User: How can a minibinder grip a site that combines a β-strand's backbone, a hydrophobic helix face and scattered charges? The target is a putative NAD(P)H nitroreductase from Gammaproteobacteria.

Target sequence: MDALTAIHTRRSLPRLALPVPSAAQLAGLFEAAACAPDHRLLRPWRYLVISGDGLAQLGAVFVDAIAQQDPVRAAAEGERFRQMPQRAPMIIVAILSIEDHPGVPEWEQWLSLGASVQNLLLALHAQGFAGMWRTGDMATNTHVCSALGLAAHERIGGLIYVGSAVADKAAPAAPKSVWSQWPAL

Starting binder: SSALFIIIYFNKNRFMKMTLRTADGNTVTVELPMPADARSAEARERAREENRRAVEEAERELERLDRESQ

The two are predicted to dock like this:
Amino acid sequence: MDALTAIHTRRSLPRLALPVPSAAQLAGLFEAAACAPDHRLLRPWRYLVISGDGLAQLGAVFVDAIAQQDPVRAAAEGERFRQMPQRAPMIIVAILSIEDHPGVPEWEQWLSLGASVQNLLLALHAQGFAGMWRTGDMATNTHVCSALGLAAHERIGGLIYVGSAVADKAAPAAPKSVWSQWPAL
Amino acid sequence: SSALFIIIYFNKNRFMKMTLRTADGNTVTVELPMPADARSAEARERAREENRRAVEEAERELERLDRESQ
Repeated sequence: MDALTAIHTRRSLPRLALPVPSAAQLAGLFEAAACAPDHRLLRPWRYLVISGDGLAQLGAVFVDAIAQQDPVRAAAEGERFRQMPQRAPMIIVAILSIEDHPGVPEWEQWLSLGASVQNLLLALHAQGFAGMWRTGDMATNTHVCSALGLAAHERIGGLIYVGSAVADKAAPAAPKSVWSQWPAL
Repeated sequence: SSALFIIIYFNKNRFMKMTLRTADGNTVTVELPMPADARSAEARERAREENRRAVEEAERELERLDRESQ
């Protein structure tokens, strides 16, 4: 698949099923993720891939996180959060490993992670898979971050739900132009 | 033999570290040179193919370890 075709046809698809990328296919996907623009080539990211019974384990971590903060919320929403990681057959956790570098501020490192994740999503699509980049409360929860082994200088940038598309999605309406000329005539 | 956890770590030495782990705690780790760091399109394609084979071999080794721990 050529690059423009991949960019124009990729969709964020919420309904995802087996099959998932093999470990060999994942290596190719992360090779693509590593091609992202990255000031000083810091590569200030790492990834965790969770599949199989690990998804249920992550669901249990989510429930524990809610219960620790708000037992009333855990009673009301616990089952939803337990099931949440099991909405797809695989989750890729995108992690920013922030470096204290005099020439590369943290916000540039966040942009580099965004570019890396976008390359990952395009490569997924080119290989016949689909993904959905999600965040939310669990991505910033300190209990979840600790359970996933994040260090103090690390942040979750996304929970990427991965699998094969269950159904196609219609192309969105053409976007409005987001460019203008400077200086204005 | 159902859960597979994979840890991807990048470093400044131009390799990707890929650790495959089963629920039983068996692990295999491979260090894969970054194809993007190769100097030609042909060298990049060779590196991708070599990485693919190395990961497939690591998967077979992990399956062998998993069988032995049952």

Reply: It has to satisfy backbone hydrogen bonds while fitting side chains to the neighbouring surface. Here the binder's first strand pairs with target Tyr47, Val49 and Ser51, while its second strand, a loop and a helix cover the target's helical face from Ala23 to Ala34. All structures and binding outcomes are computed predictions, not measurements. Each mutant is built on and compared with the reference, the best design so far.

User: What does tryptophan in place of Ile8 do in the binder's first strand?

Reply: Predicted affinity falls. Isoleucine rests against target Phe30 and Tyr47 and pairs with the Tyr47 backbone. Tryptophan meets target Leu48 instead, and the binder shifts, losing its bonds to target Ser51. The indole is probably too bulky.

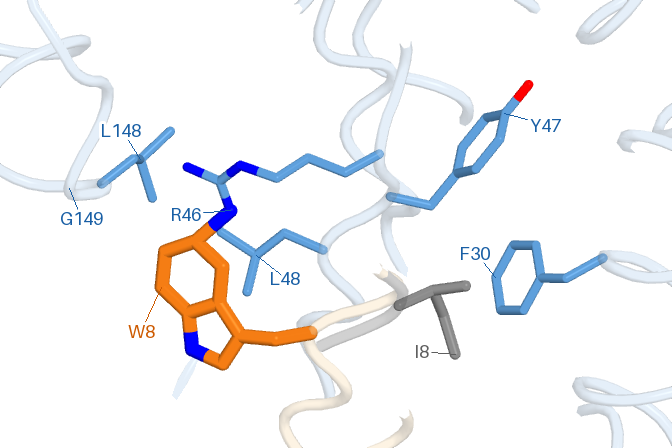
Tryptophan in place of Ile8 near target Phe30, Tyr47 and Leu48, with the old side chain gray, the new orange and target residues blue. The close-ups each come from a single predicted structure, whose polar contacts are dashed; a bond that most other predictions lack is treated as absent in the text.

User: And arginine in place of Met18, on the second strand?

Reply: Predicted binding is far weaker. Methionine covers target Ala23 and Ala27, whereas the mutant cannot be placed reliably. A charge presumably suits this nonpolar patch poorly.

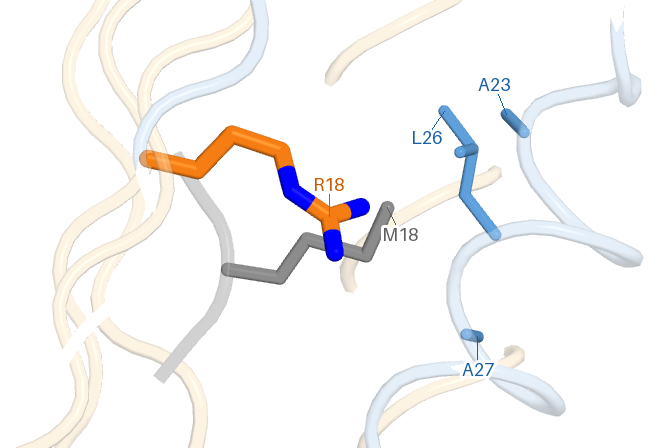
Arginine in place of Met18, with target Ala23, Leu26 and Ala27.

User: What about tyrosine in place of Phe10, on the first strand?

Reply: Predicted affinity rises, and this becomes the reference. The ring keeps its contacts with target Phe30, Ala34, Arg43, Trp45 and Tyr47. Tyrosine adds a hydrogen bond to the Phe30 backbone, the likely source of the gain.

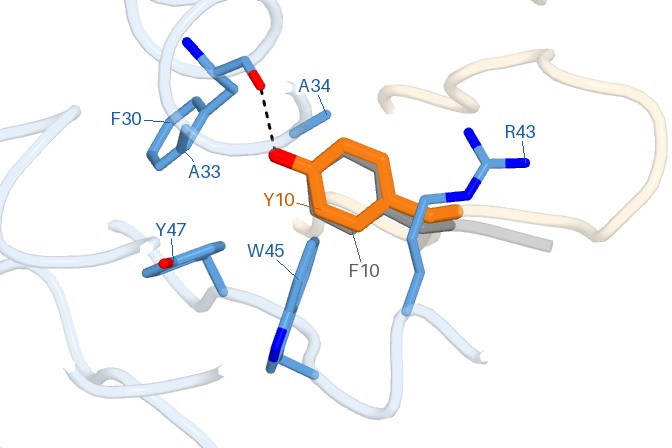
Tyrosine in place of Phe10, among target Phe30, Ala34, Arg43, Trp45 and Tyr47.

User: Glycine in place of Arg14, on the second strand?

Reply: The predicted effect is positive, so glycine is carried forward. Arginine puts a positive charge near target Arg43, which glycine only grazes. Relief of repulsion may contribute, as may glycine's backbone freedom.

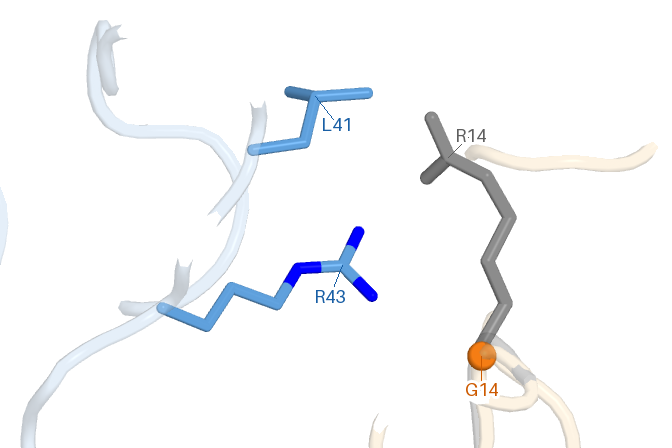
Glycine in place of Arg14, with target Leu41 and Arg43.

User: How about valine in place of Ile6 together with leucine in place of Met16?

Reply: Computed binding goes down sharply. Valine keeps the backbone pairing and packing with target Val49 but loses Ala23, which binder Leu20 now touches. Leucine at 16 keeps target Phe30 but loses Ala27. Both have less reach, and this pair alone cannot separate their effects.

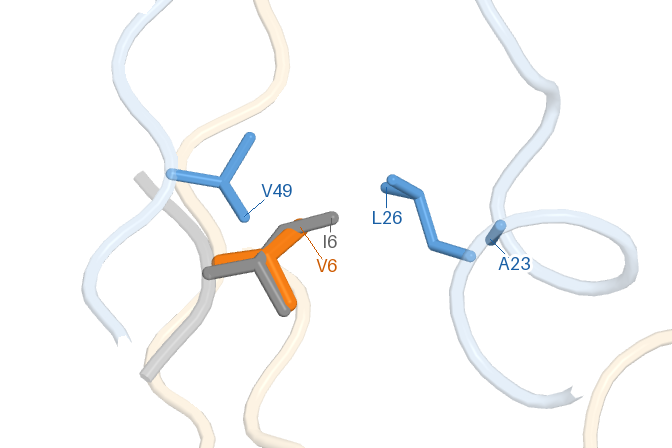
Valine in place of Ile6, with target Ala23, Leu26 and Val49.

User: And valine in place of Ile6 with lysine in place of Tyr9?

Reply: This pair is predicted to be neutral, and the reference stands. Lysine lies against target Arg46 as tyrosine does. Valine again loses target Ala23, which binder Met18 and Leu20 cover. That suggests the previous loss owes more to replacing Met16, though neither mutant isolates it.

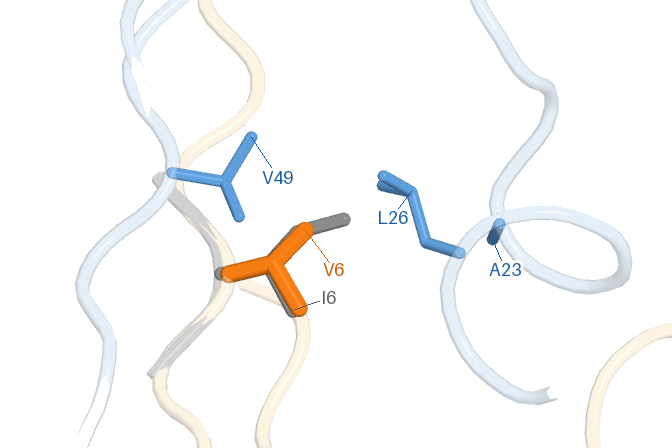
Valine in place of Ile6, beside target Ala23, Leu26 and Val49.

User: What of leucine in place of Ile6?

Reply: Predicted binding is weaker. The side chain trades target Ala23 for Leu26 while keeping Val49, and binder Leu4 loses its backbone bond to target Ser51. A β-branched residue may hold this strand in shape better.

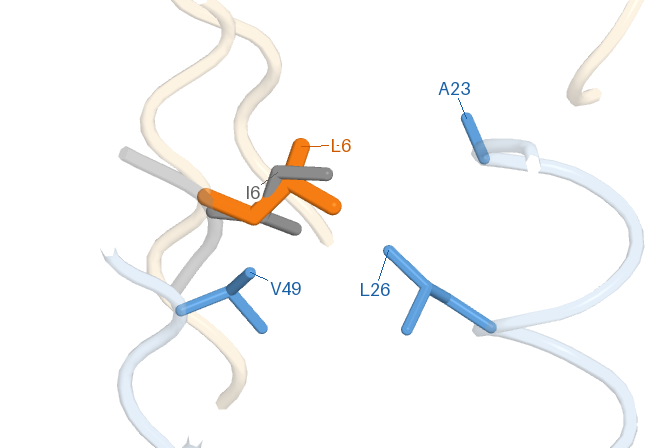
Leucine in place of Ile6, with target Ala23, Leu26 and Val49.

User: Earlier in that strand, aspartate in place of Leu4 plus methionine in place of Phe5?

Reply: Predicted affinity is about unchanged, and neither is kept. Aspartate preserves the backbone bond to target Ser51 but gives up Gly52. Phenylalanine sits against target Leu48, Ile50 and Gly54, whereas methionine merely brushes Val49 and Ile50. Side-chain packing seems to matter little here.

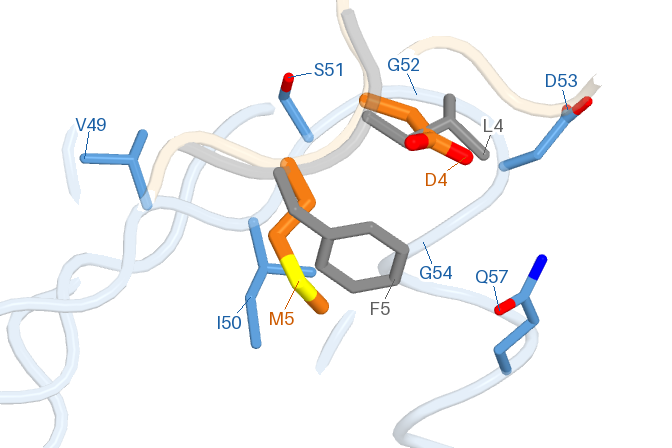
Aspartate in place of Leu4 and methionine in place of Phe5, along target Val49 to Gly54.

User: Phenylalanine in place of Ile8?

Reply: Predicted affinity falls steeply. The backbone bond to target Tyr47 and contact with Phe30 survive, but packing against Tyr47 goes, and binder Met16 moves from target Ala27 to Glu31. The ring probably fits this space poorly.

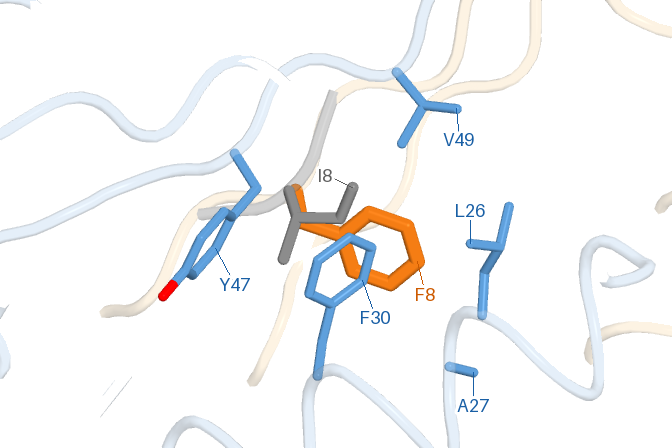
Phenylalanine in place of Ile8, with target Ala27, Phe30 and Tyr47.

User: In the binder's helix, isoleucine in place of Val55?

Reply: The predicted effect is negative. Both residues touch target Ala23 and Ala24, but binder Asn51 loses its hydrogen bond to target Glu31, and binder Glu59 leaves Ala23. The extra carbon may nudge the helix, outweighing new contacts from the binder's loop.

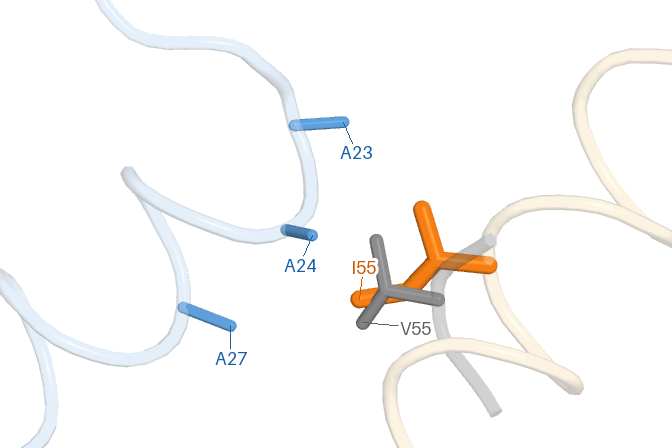
Isoleucine in place of Val55, with target Ala23, Ala24 and Ala27.

User: Tryptophan in place of Phe5?

Reply: Computed binding holds level, so phenylalanine stays. The larger ring keeps target Leu48, Ile50 and Gly54 and also reaches Leu148, again suggesting a tolerant position.

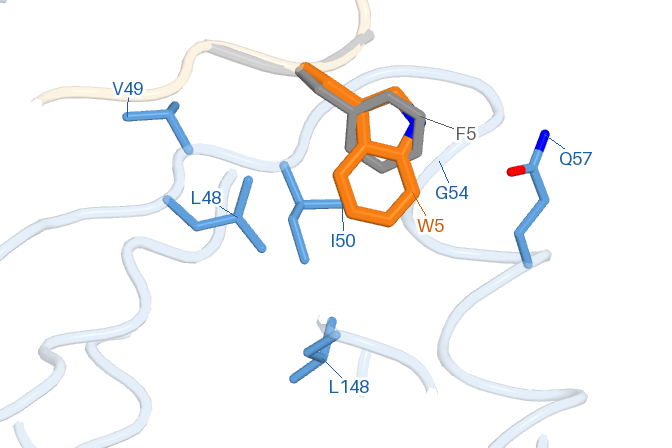
Tryptophan in place of Phe5, with target Leu48, Ile50, Gly54 and Leu148.

User: What does leucine in place of Asn51 do in the helix?

Reply: It is predicted to be strongly deleterious. Leucine cannot form asparagine's hydrogen bond to target Glu31 and settles against Ala27. Binder Arg48 gains a salt bridge to Glu31, but the first strand loses its backbone bond to target Ser51 and some packing on Ile50 and Tyr47. Asparagine may help position the whole binder.

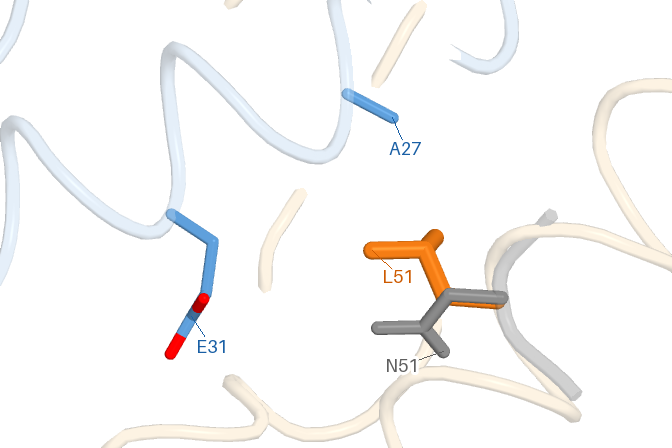
Leucine in place of Asn51, with target Ala27 and Glu31.

User: Asparagine in place of Pro35, in the binder's loop?

Reply: Predicted binding is much the same, and proline stays. Packing against target Glu31 gives way to a backbone hydrogen bond with it, while binder Asn51 loses its own bond there. The changes may cancel.

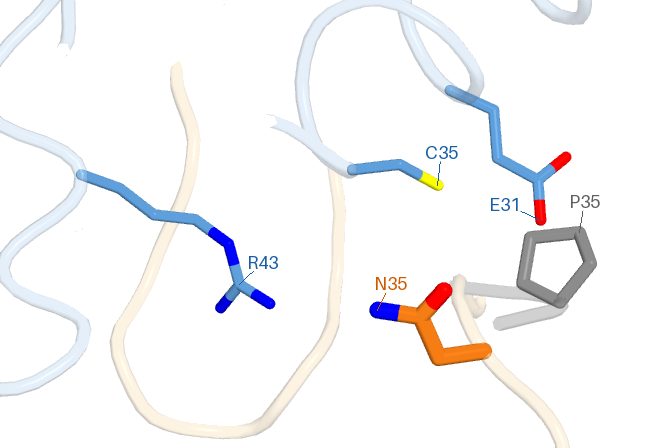
Asparagine in place of Pro35, with target Glu31, Cys35 and Arg43.

User: On the first strand, glutamine in place of Ile7 and aspartate in place of Asn11?

Reply: Computed binding goes up, and both enter the reference. Either residue at 7 only skims target Arg46, Tyr47 and Leu48, and neither at 11 makes a lasting contact. The contacts do not explain the gain.

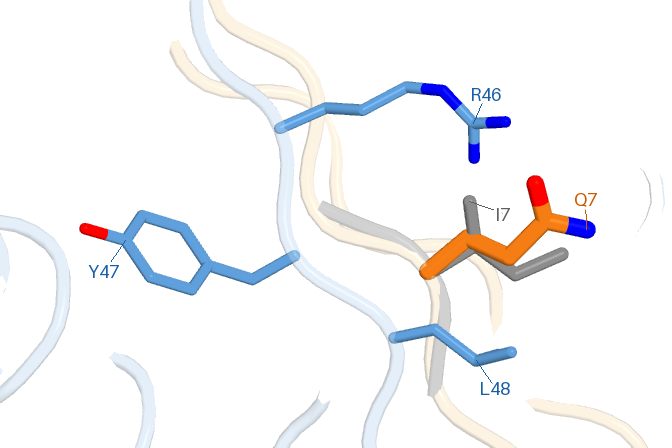
Glutamine in place of Ile7, with target Arg46, Tyr47 and Leu48.

User: Tyrosine in place of Ile8?

Reply: Predicted binding is much weaker. Position 8 keeps its contacts with target Phe30 and Tyr47, but binder Tyr10 loses its hydrogen bond to Phe30 and its packing on target Trp45. The added bulk appears to displace that neighbour.

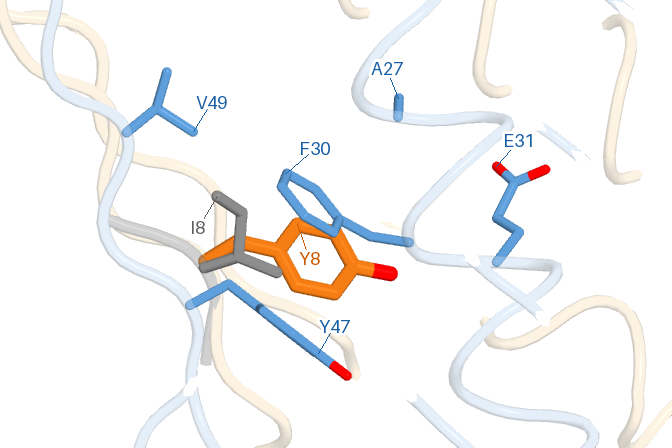
Tyrosine in place of Ile8, with target Phe30, Glu31 and Tyr47.

User: Glutamate in place of Gly14?

Reply: Predicted affinity falls. Glycine grazes target Arg43, yet glutamate finds no stable partner despite its complementary charge. Binder Lys12 also loses its bond to the target Leu42 backbone, and binder Met34 leaves target Glu31. Local conformation may therefore matter here alongside charge.

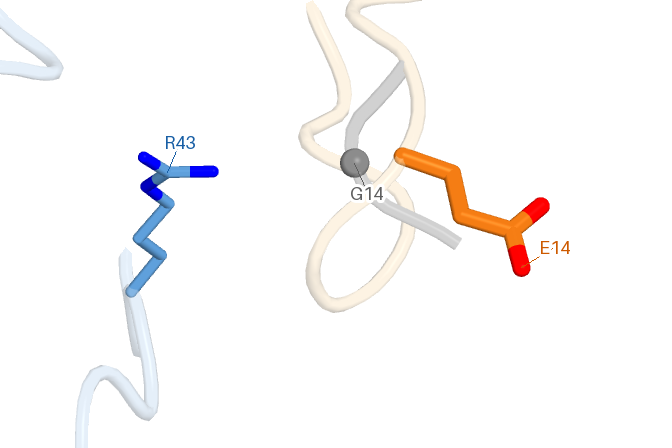
Glutamate in place of Gly14, with target Arg43.

User: Glutamine in place of Met34, in the binder's loop?

Reply: The predicted effect is strongly negative. Methionine lies against target Glu31, which the more polar glutamine hardly reaches. New hydrogen bonds form elsewhere to target Arg43 and Arg46, but the first strand loses its backbone bond to target Ser51 and some packing on Gly52 and Tyr47. A nonpolar residue here may help seat the binder.

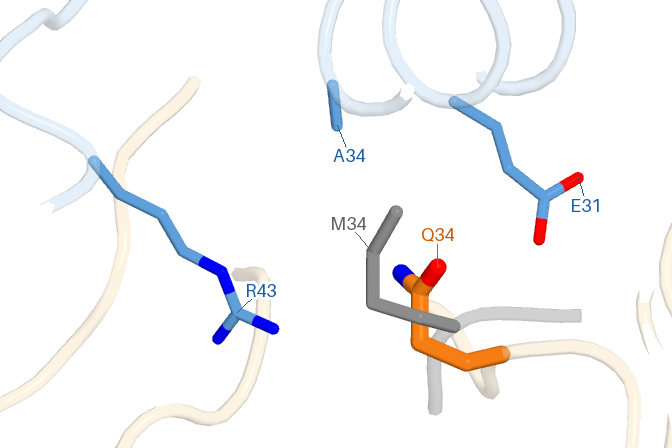
Glutamine in place of Met34, with target Glu31, Ala34 and Arg43.

User: Valine in place of Leu4 with leucine in place of Met34?

Reply: The pair is predicted to be beneficial, and both are kept. Leucine packs against target Ala34 and Arg43 instead of Glu31. Valine retains the backbone bond to target Ser51 but sheds Gly52 and Asp53. Better loop packing or valine's preference for strands could be responsible, so neither gets sole credit.

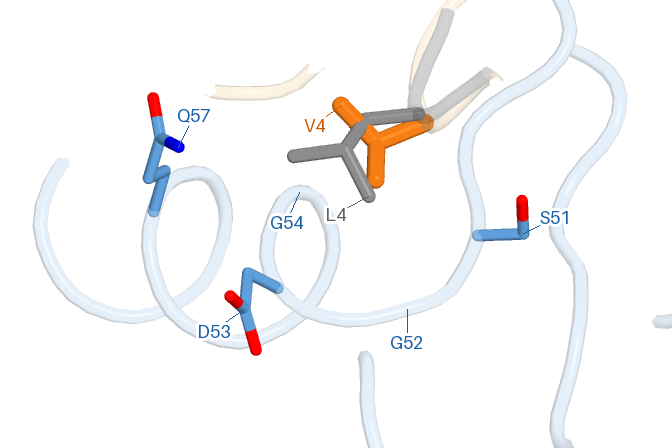
Valine in place of Leu4, with target Ser51, Gly52 and Asp53.

User: Which design comes out best overall?

Reply: The one carrying Val4, Gln7, Tyr10, Asp11, Gly14 and Leu34, whose predicted binding is far stronger than the starting binder's, with a confidently modelled interface.

Final binder: SSAVFIQIYYDKNGFMKMTLRTADGNTVTVELPLPADARSAEARERAREENRRAVEEAERELERLDRESQ

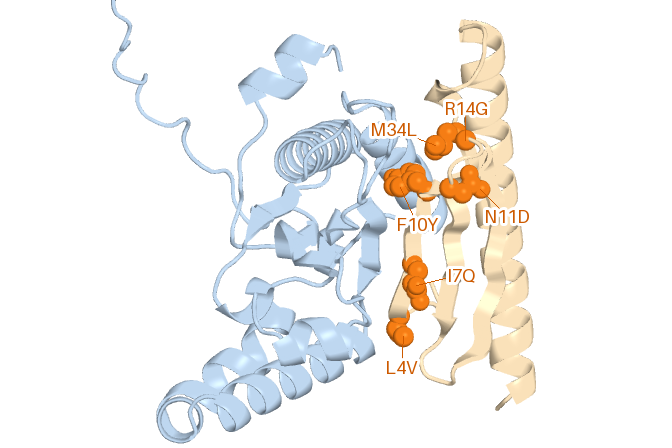
The final complex, with the target pale blue, the binder pale orange and side chains that differ from the start as orange spheres.

User: So what does this target want from a binder?

Reply: The predictions favor a strand whose positions 4, 6 and 8 pair with the backbones of target Ser51, Val49 and Tyr47. They prefer a β-branched residue at 6, isoleucine at 8 and tyrosine at 10, which both packs and hydrogen-bonds to target Phe30. Binder positions 4 and 5 appear more permissive.

Against the target's helical face, they favor binder methionines at 16 and 18, a nonpolar residue such as leucine at 34, valine at 55, and asparagine at 51 facing target Glu31. Glycine is preferred at 14, while binder Lys12 and Asp37 form modelled salt bridges with target Glu99 and Arg43.

They disfavor aromatic rings at 8, arginine or glutamate at 14, arginine at 18, glutamine at 34, leucine at 6 or 51, and extra bulk at 55.